# Side-chain replacements in a nanobody against a YcgL domain protein

The target was the YcgL domain-containing protein NCTC12872_00483 from Gammaproteobacteria.

Target sequence: MICAIYRSSKKEGMYLYIEKKEDFSSLPEELLNSFGKPQFAMLFNLKGEKQLRIASNDEVLNTIKQQGFYLQVPPLPENLLNSLK

Starting nanobody, numbered sequentially rather than by an antibody scheme: QVQLVESGGGLVQAGGSLRLSCAASGSVKSNADMGWYRQAPGKQRELVAAIFNGIYLLYADSVKGRFTISRDNAKNTVYLQMNSLKPGDTAVYYCNLRQKEYGRLRGYWGQGTQVTVSS

Modelled complex:
Amino acid sequence: MICAIYRSSKKEGMYLYIEKKEDFSSLPEELLNSFGKPQFAMLFNLKGEKQLRIASNDEVLNTIKQQGFYLQVPPLPENLLNSLK
Amino acid sequence: QVQLVESGGGLVQAGGSLRLSCAASGSVKSNADMGWYRQAPGKQRELVAAIFNGIYLLYADSVKGRFTISRDNAKNTVYLQMNSLKPGDTAVYYCNLRQKEYGRLRGYWGQGTQVTVSS
């Protein structure tokens, strides 16, 4: 699967991965409104040799197949993680 | 098929708290998106809070800081903790679940639970 990756115009560090470029029909309207106008970033081959840094290619692929989209959220603040230990 | 059962609604004074629960049963996928909507008389149904992809929490502006959504994946149950309730929060609250089934997005709704906030 080659997915289309979009950057959020409203949520810094948030990205949207969908199966078909410019097809946002899998997103609830409220989620798309919160994401803002999607800014196209790149196409990415989830079955290729290159790996994503933020998640496994298979995790992203399965999420798109099962939910219609994958959301990459900003990382959790490091000090919060340390306080849980 | 998926069935959703809401509970925890009722009558509460302004400033009070309620906790809603929604148990999902049937063919629920582990990564289903779940959330809460509400509808007041004469108004359109609106999103209150949802969890997308198991990690992204979205709240309506009118409830941010007062409501908290959470999920117990082992029980396929989503919760809505409602604090500092206002008369404007009076509505029927509906649980929603969304997942792909056979390549198509499928949405399920519960029957709703009434929340009434008196001044």

Binding was never measured; all structures and effects described here are computed predictions.

## R98S

Introducing R98S into the binder's CDR3 sharply lowered its predicted affinity. Arg98 had rested against target Pro28, and with serine there the complex could not be modelled reliably. A short side chain probably could not reach that part of the target.

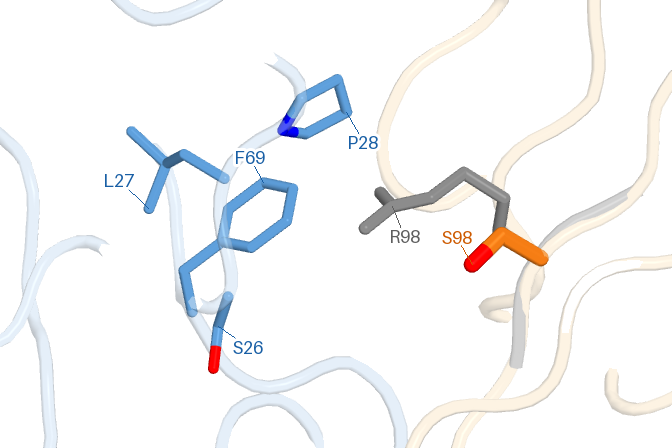
R98S overlaid on the earlier pose near target Ser26, Leu27, Pro28 and Phe69, with the old side chain gray, the new one orange and target residues blue. In every panel, a dashed line is a polar contact in that particular model; a bond that most other predictions lack is treated as absent in the text.

## L105W

When L105W was introduced into the starting design, predicted binding declined steeply. Leu105 in CDR3 had lain against target Ser26, whereas the tryptophan design had no dependable binding mode. The bulky indole may have been hard to accommodate beside this target loop.

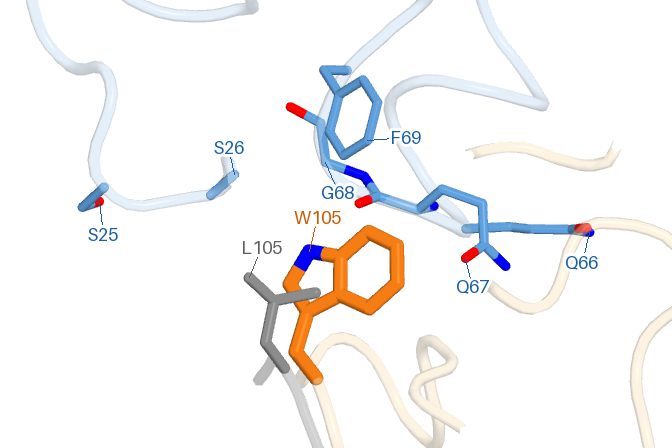
L105W overlaid on the earlier pose near target Ser26, Gln67 and Gly68.

## D33S

With D33S in CDR1, the binder was predicted to bind more tightly, and this design became the current lead. Asp33 had only grazed target Gln67 and Phe69, while Ser33 hydrogen-bonded to Gln67. Binder Asn31 gave up its contacts with Gln67, but binder Lys29 and Ser30 engaged target Gln66. A small, neutral hydroxyl plausibly suited the site better than a carboxylate, which is costly to shield from water without a partner.

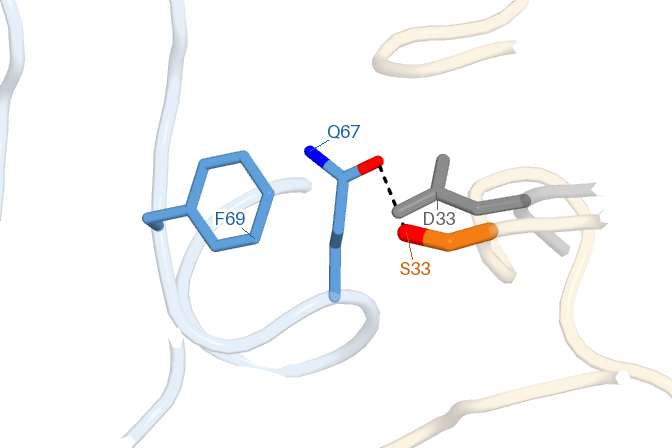
D33S beside target Gln67 and Phe69.

## A32G

A32G was classed as affinity-enhancing in the prediction and was carried forward with D33S. Ala32 in CDR1 had made no consistent target contact, and Gly32 only brushed target Gln66 and Gln67. Elsewhere in the binder, Ser33 settled against Gln67 and Arg98 gained a hydrogen bond to the backbone of target Ser26, although Asn31 lost one to target Thr63. The benefit therefore seemed indirect, perhaps arising from glycine's greater backbone freedom.

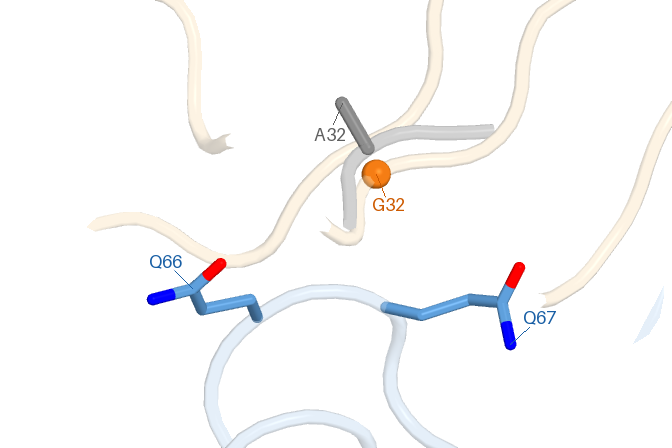
A32G beside target Gln66 and Gln67.

## Y56E

Y56E rendered the binder far weaker than the current lead in the prediction. Tyr56 in CDR2 had covered a hydrophobic patch formed by target Met14, Leu31, Leu71 and Val73. With glutamate, no credible complex emerged, probably because a charged carboxylate was a poor substitute for a ring on this nonpolar surface.

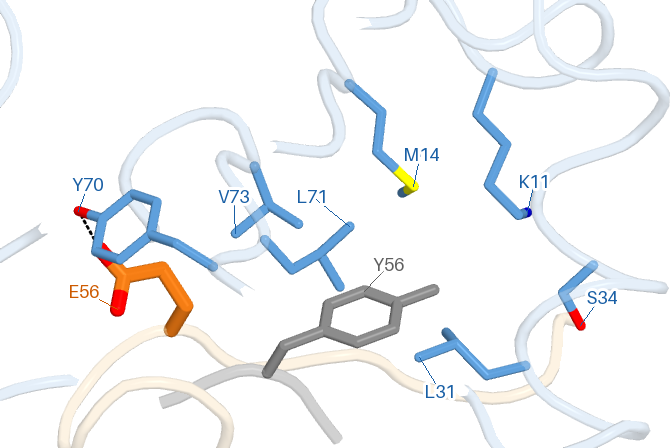
Y56E near target Met14, Leu31, Leu71 and Val73.

## R98M

The R98M design was predicted to bind less well than the current lead. Arg98 had both contacted target Pro28 and hydrogen-bonded to the Ser26 backbone, whereas Met98 made no lasting contact. Binder Asn31 regained its bond to target Thr63, without compensating. Taken with R98S, this suggested that the site favored arginine's combination of reach and hydrogen-bond donors.

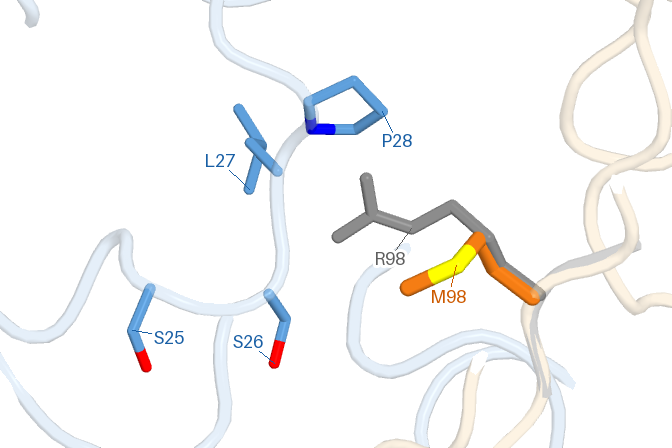
R98M beside target Ser26 and Pro28.

## K29P/I55G

Introducing K29P/I55G raised the predicted affinity, and both replacements joined D33S and A32G in the current lead. In CDR1, Pro29 lay against target Gln66 as lysine had. In CDR2, Gly55 dropped the marginal contact of isoleucine with target Val73.

Binder Asn31 gained a hydrogen bond to Gln66, and binder Asn53 met target Thr63. Binder Ser30 lost its backbone bond to Gln66, while binder Ser33 and Tyr56 lost packing against target Gln67 and Leu31, respectively. Proline restricts a backbone and glycine loosens it, so the loops may have been reshaped, but neither replacement could be credited separately.

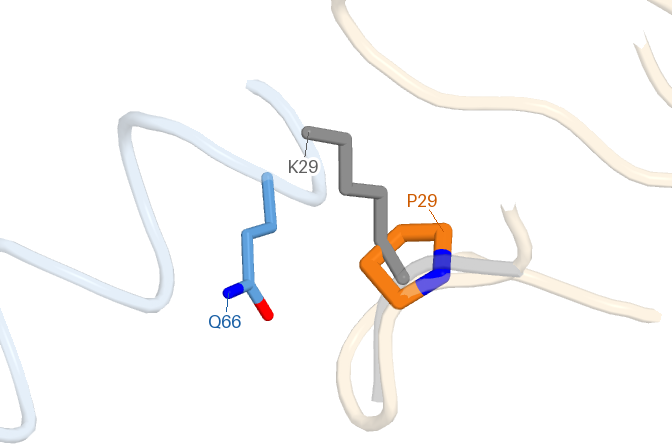
K29P beside target Gln66.

## L105F

When L105F was introduced into the current lead, modelled binding declined. Phe105 kept the contact with target Ser26 and extended to Gln67 and Gly68, while binder Lys100 lost its own contact with Gly68. As with tryptophan, an aromatic ring may have crowded the site, so touching more of the target brought no advantage.

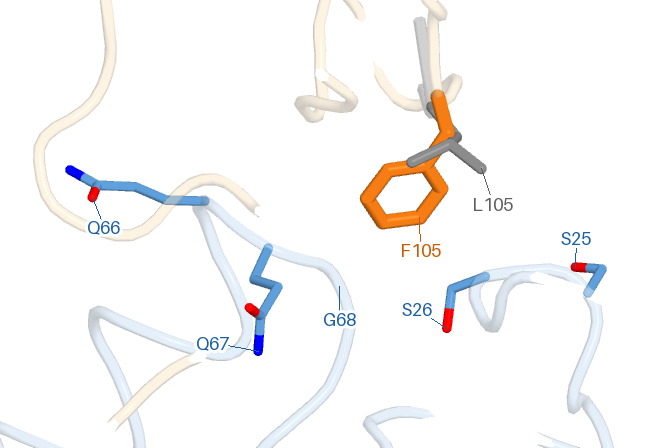
L105F beside target Ser26, Gln67 and Gly68.

## N31A/Y56F

With N31A/Y56F in place, the binder was expected to bind more loosely. Ala31 in CDR1 kept the backbone hydrogen bond and packing with target Gln66, but lacked asparagine's additional bond to Gln66 and its contact with target Thr63. Phe56 covered target Met14, Leu71 and Val73 as tyrosine had. The visible losses were at position 31, although a cost of removing the tyrosine hydroxyl could not be excluded.

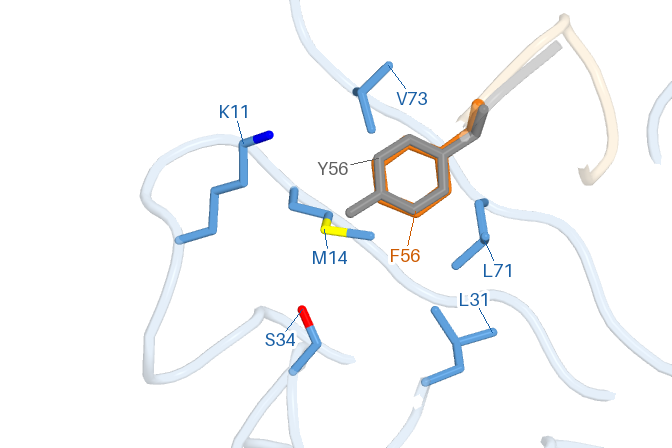
Y56F near target Met14, Leu71 and Val73.

## F52V

F52V was classed as strongly affinity-lowering in the prediction. Phe52 in CDR2 had spanned target Pro28, Leu31, Gln67, Phe69 and Leu71, of which valine reached only Phe69 and Leu71. Binder Asn31 and Ser33 also lost hydrogen bonds to target Gln66 and Gln67. New salt bridges, from binder Arg45 to target Glu30 and binder Asp61 to target Lys11, did not compensate. Valine was probably too small to fill this largely hydrophobic site.

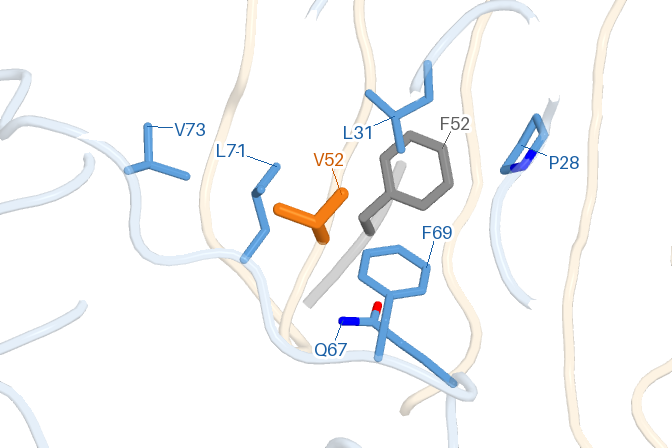
F52V among target Pro28, Leu31, Gln67, Phe69 and Leu71.

## Y56W

Y56W made the binder much less potent than the current lead in modelled binding. Trp56 contacted target Met14, Leu71 and Val73 just as tyrosine had, so the contacts did not explain the decline. Aromatic character alone appeared insufficient here.

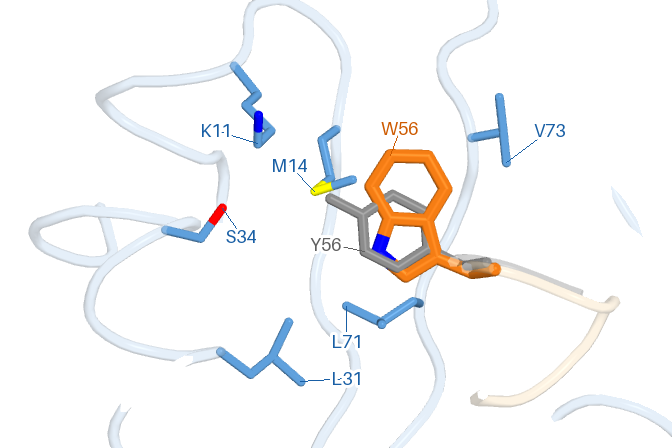
Y56W near target Met14, Leu71 and Val73.

## K100D

The K100D design was predicted to bind far less well. Lys100 in CDR3 had formed a salt bridge with target Glu19 and lain along target Lys65 and Gly68. Asp100 kept the Gly68 contact and the main-chain hydrogen bond with target Gln66, but lost Glu19 and Lys65. Binder Asn31 and Ser33 also lost hydrogen bonds to Gln66 and Gln67. Shortening the side chain and reversing its charge near Glu19 was the likely cause.

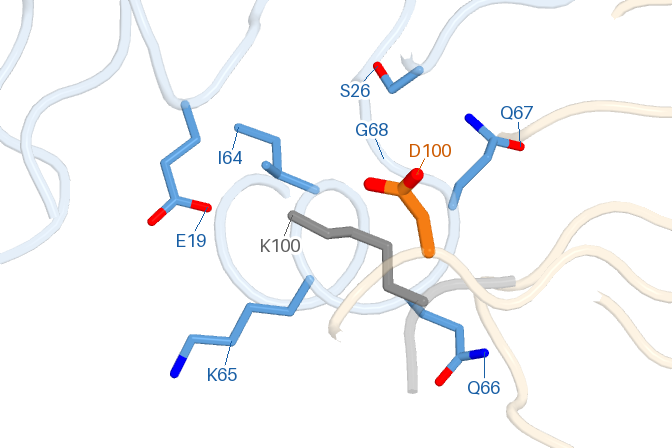
K100D near target Glu19, Lys65, Gln66 and Gly68.

## N53Y

Introducing N53Y into CDR2 greatly lowered the predicted affinity. Asn53 had hydrogen-bonded to target Gln67 and the Leu71 backbone while fitting against Thr63, Tyr70 and Leu71. Tyr53 contacted target Glu59, Thr63 and Tyr70 but made none of those bonds, and binder Pro29 and Asn31 lost interactions with target Gln66. The large ring apparently could not reproduce the bonding of a compact amide and may have displaced CDR1.

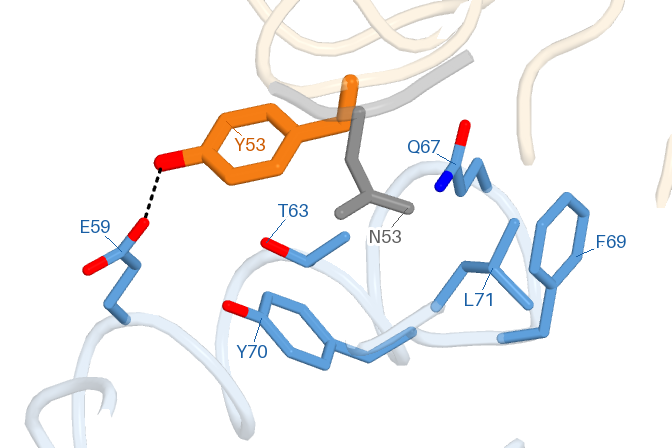
N53Y near target Glu59, Thr63, Gln67, Tyr70 and Leu71.

## F52M

When F52M was introduced into the current lead, predicted binding fell sharply. The contacts of Phe52 with target Pro28, Leu31, Gln67, Phe69 and Leu71 gave way to a complex too uncertain to interpret. Since methionine and valine are both hydrophobic, the site seemed also to need phenylalanine's broad, rigid shape.

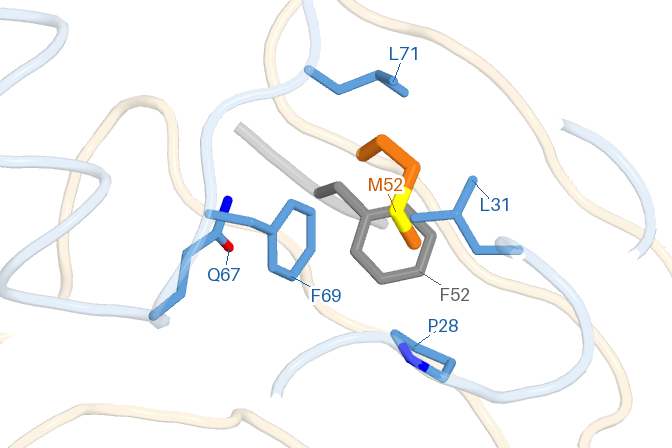
F52M among target Pro28, Leu31, Gln67, Phe69 and Leu71.

## S33D/K100R

With S33D/K100R in place, the binder was predicted to bind much more loosely. Asp33 bonded to target Gln67 through the backbone, in place of serine's side-chain bond. Arg100 kept the salt bridge to target Glu19 and the main-chain bond with Gln66, and added a hydrogen bond to Ser26, but left Lys65 and Gly68. Binder Asn31 lost its bonds to Gln66, and binder Phe52 its contact with Gln67. The earlier D33S result suggested that restoring aspartate contributed, but the effect of arginine was not isolated.

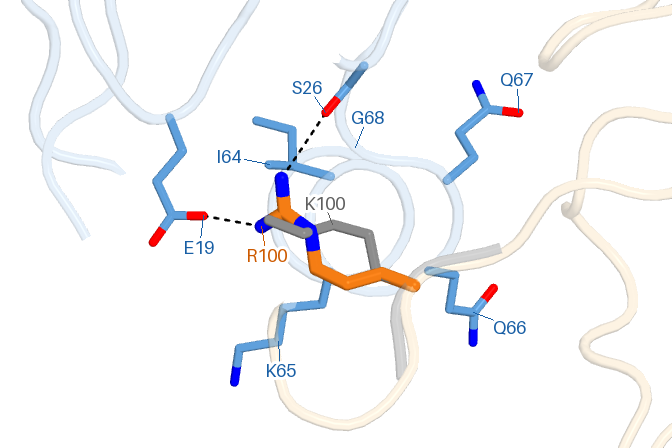
K100R near target Glu19, Ser26, Lys65, Gln66 and Gly68.

## Q99K

Q99K was classed as roughly affinity-preserving in the prediction and was not carried forward. Both glutamine and lysine at this CDR3 position only skimmed target Gln66, although binder Ser30 gained a hydrogen bond to that residue. The position probably lay too far to the edge for the added charge to matter.

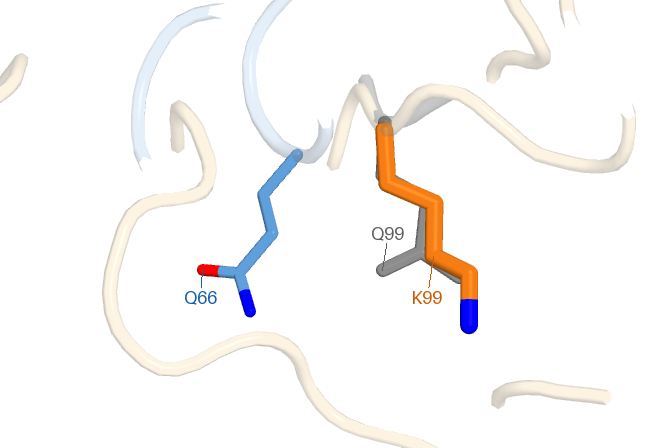
Q99K beside target Gln66.

## N31H/L58R

N31H/L58R left the binder far less potent than the current lead in predicted binding. His31 preserved asparagine's interactions with target Thr63 and Gln66 and also reached Asn62. In CDR2, Leu58 had rested against target Glu30 and Leu31, whereas Arg58 made only glancing contact with Ser34 and formed no salt bridge to Glu30. Lost packing at position 58 was a plausible cause, but the replacements were not tested apart.

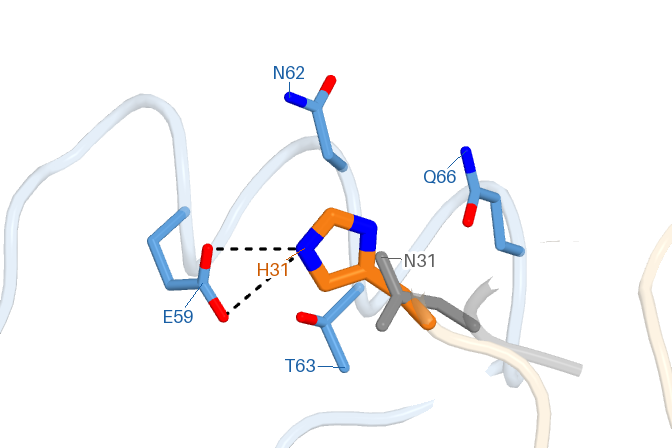
N31H near target Asn62, Thr63 and Gln66.

## F52Q/N53S

The F52Q/N53S design was predicted to bind far less well, and no reliable arrangement of the complex was found. It removed both the ring that had lain against target Pro28, Leu31 and Phe69 and the amide that had bonded to target Gln67 and the Leu71 backbone. Either loss could have been responsible.

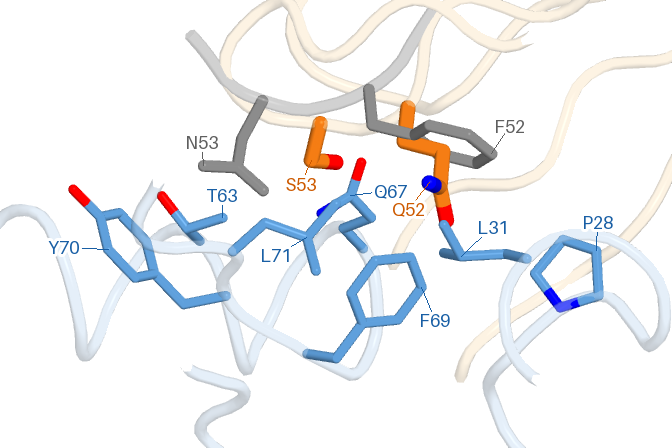
F52Q/N53S overlaid on the earlier pose near target Pro28, Leu31, Gln67, Phe69 and Leu71.

## Final design and preferences of the target

The best design overall carried K29P/A32G/D33S/I55G. It was predicted to bind far better than the starting nanobody, with a confidently modelled interface.

Final sequence: QVQLVESGGGLVQAGGSLRLSCAASGSVPSNGSMGWYRQAPGKQRELVAAIFNGGYLLYADSVKGRFTISRDNAKNTVYLQMNSLKPGDTAVYYCNLRQKEYGRLRGYWGQGTQVTVSS

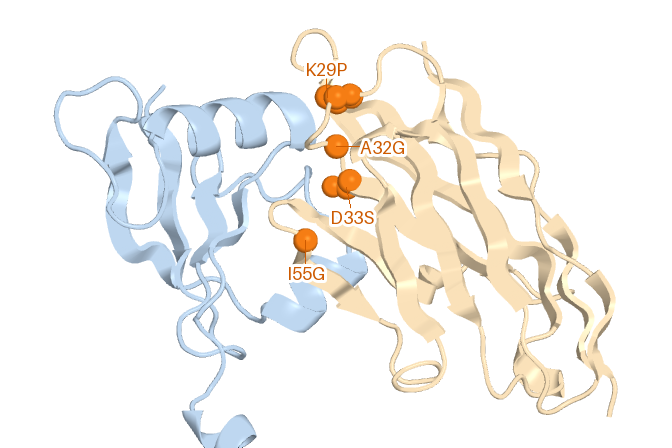
The final complex, with the target pale blue, the binder pale orange and side chains that differ from the start shown as orange spheres.

The predictions favored a CDR2 with Phe52 against target Pro28, Leu31, Phe69 and Leu71, and Tyr56 over target Met14, Leu71 and Val73. Between them, they favored the compact amide of Asn53, bonded to target Gln67 and the Leu71 backbone. In CDR3, long, positively charged side chains were preferred, with Arg98 reaching the target Ser26 backbone and Lys100 pairing with target Glu19. Leucine suited binder position 105, and position 99 tolerated lysine.

In CDR1, the predictions favored small residues, Gly32 and a neutral Ser33, next to target Gln66 and Gln67. Binder Pro29 and Gly55 were favored as a pair, and the case for keeping binder Asn31 and Leu58 likewise rested on combined replacements.

The predictions argued against valine or methionine at binder position 52, tyrosine at 53, glutamate or tryptophan at 56, serine or methionine at 98, aspartate at 33 or 100, and bulky aromatics at 105. Overall, they favored keeping the main anchoring side chains and adjusting the loop residues around them.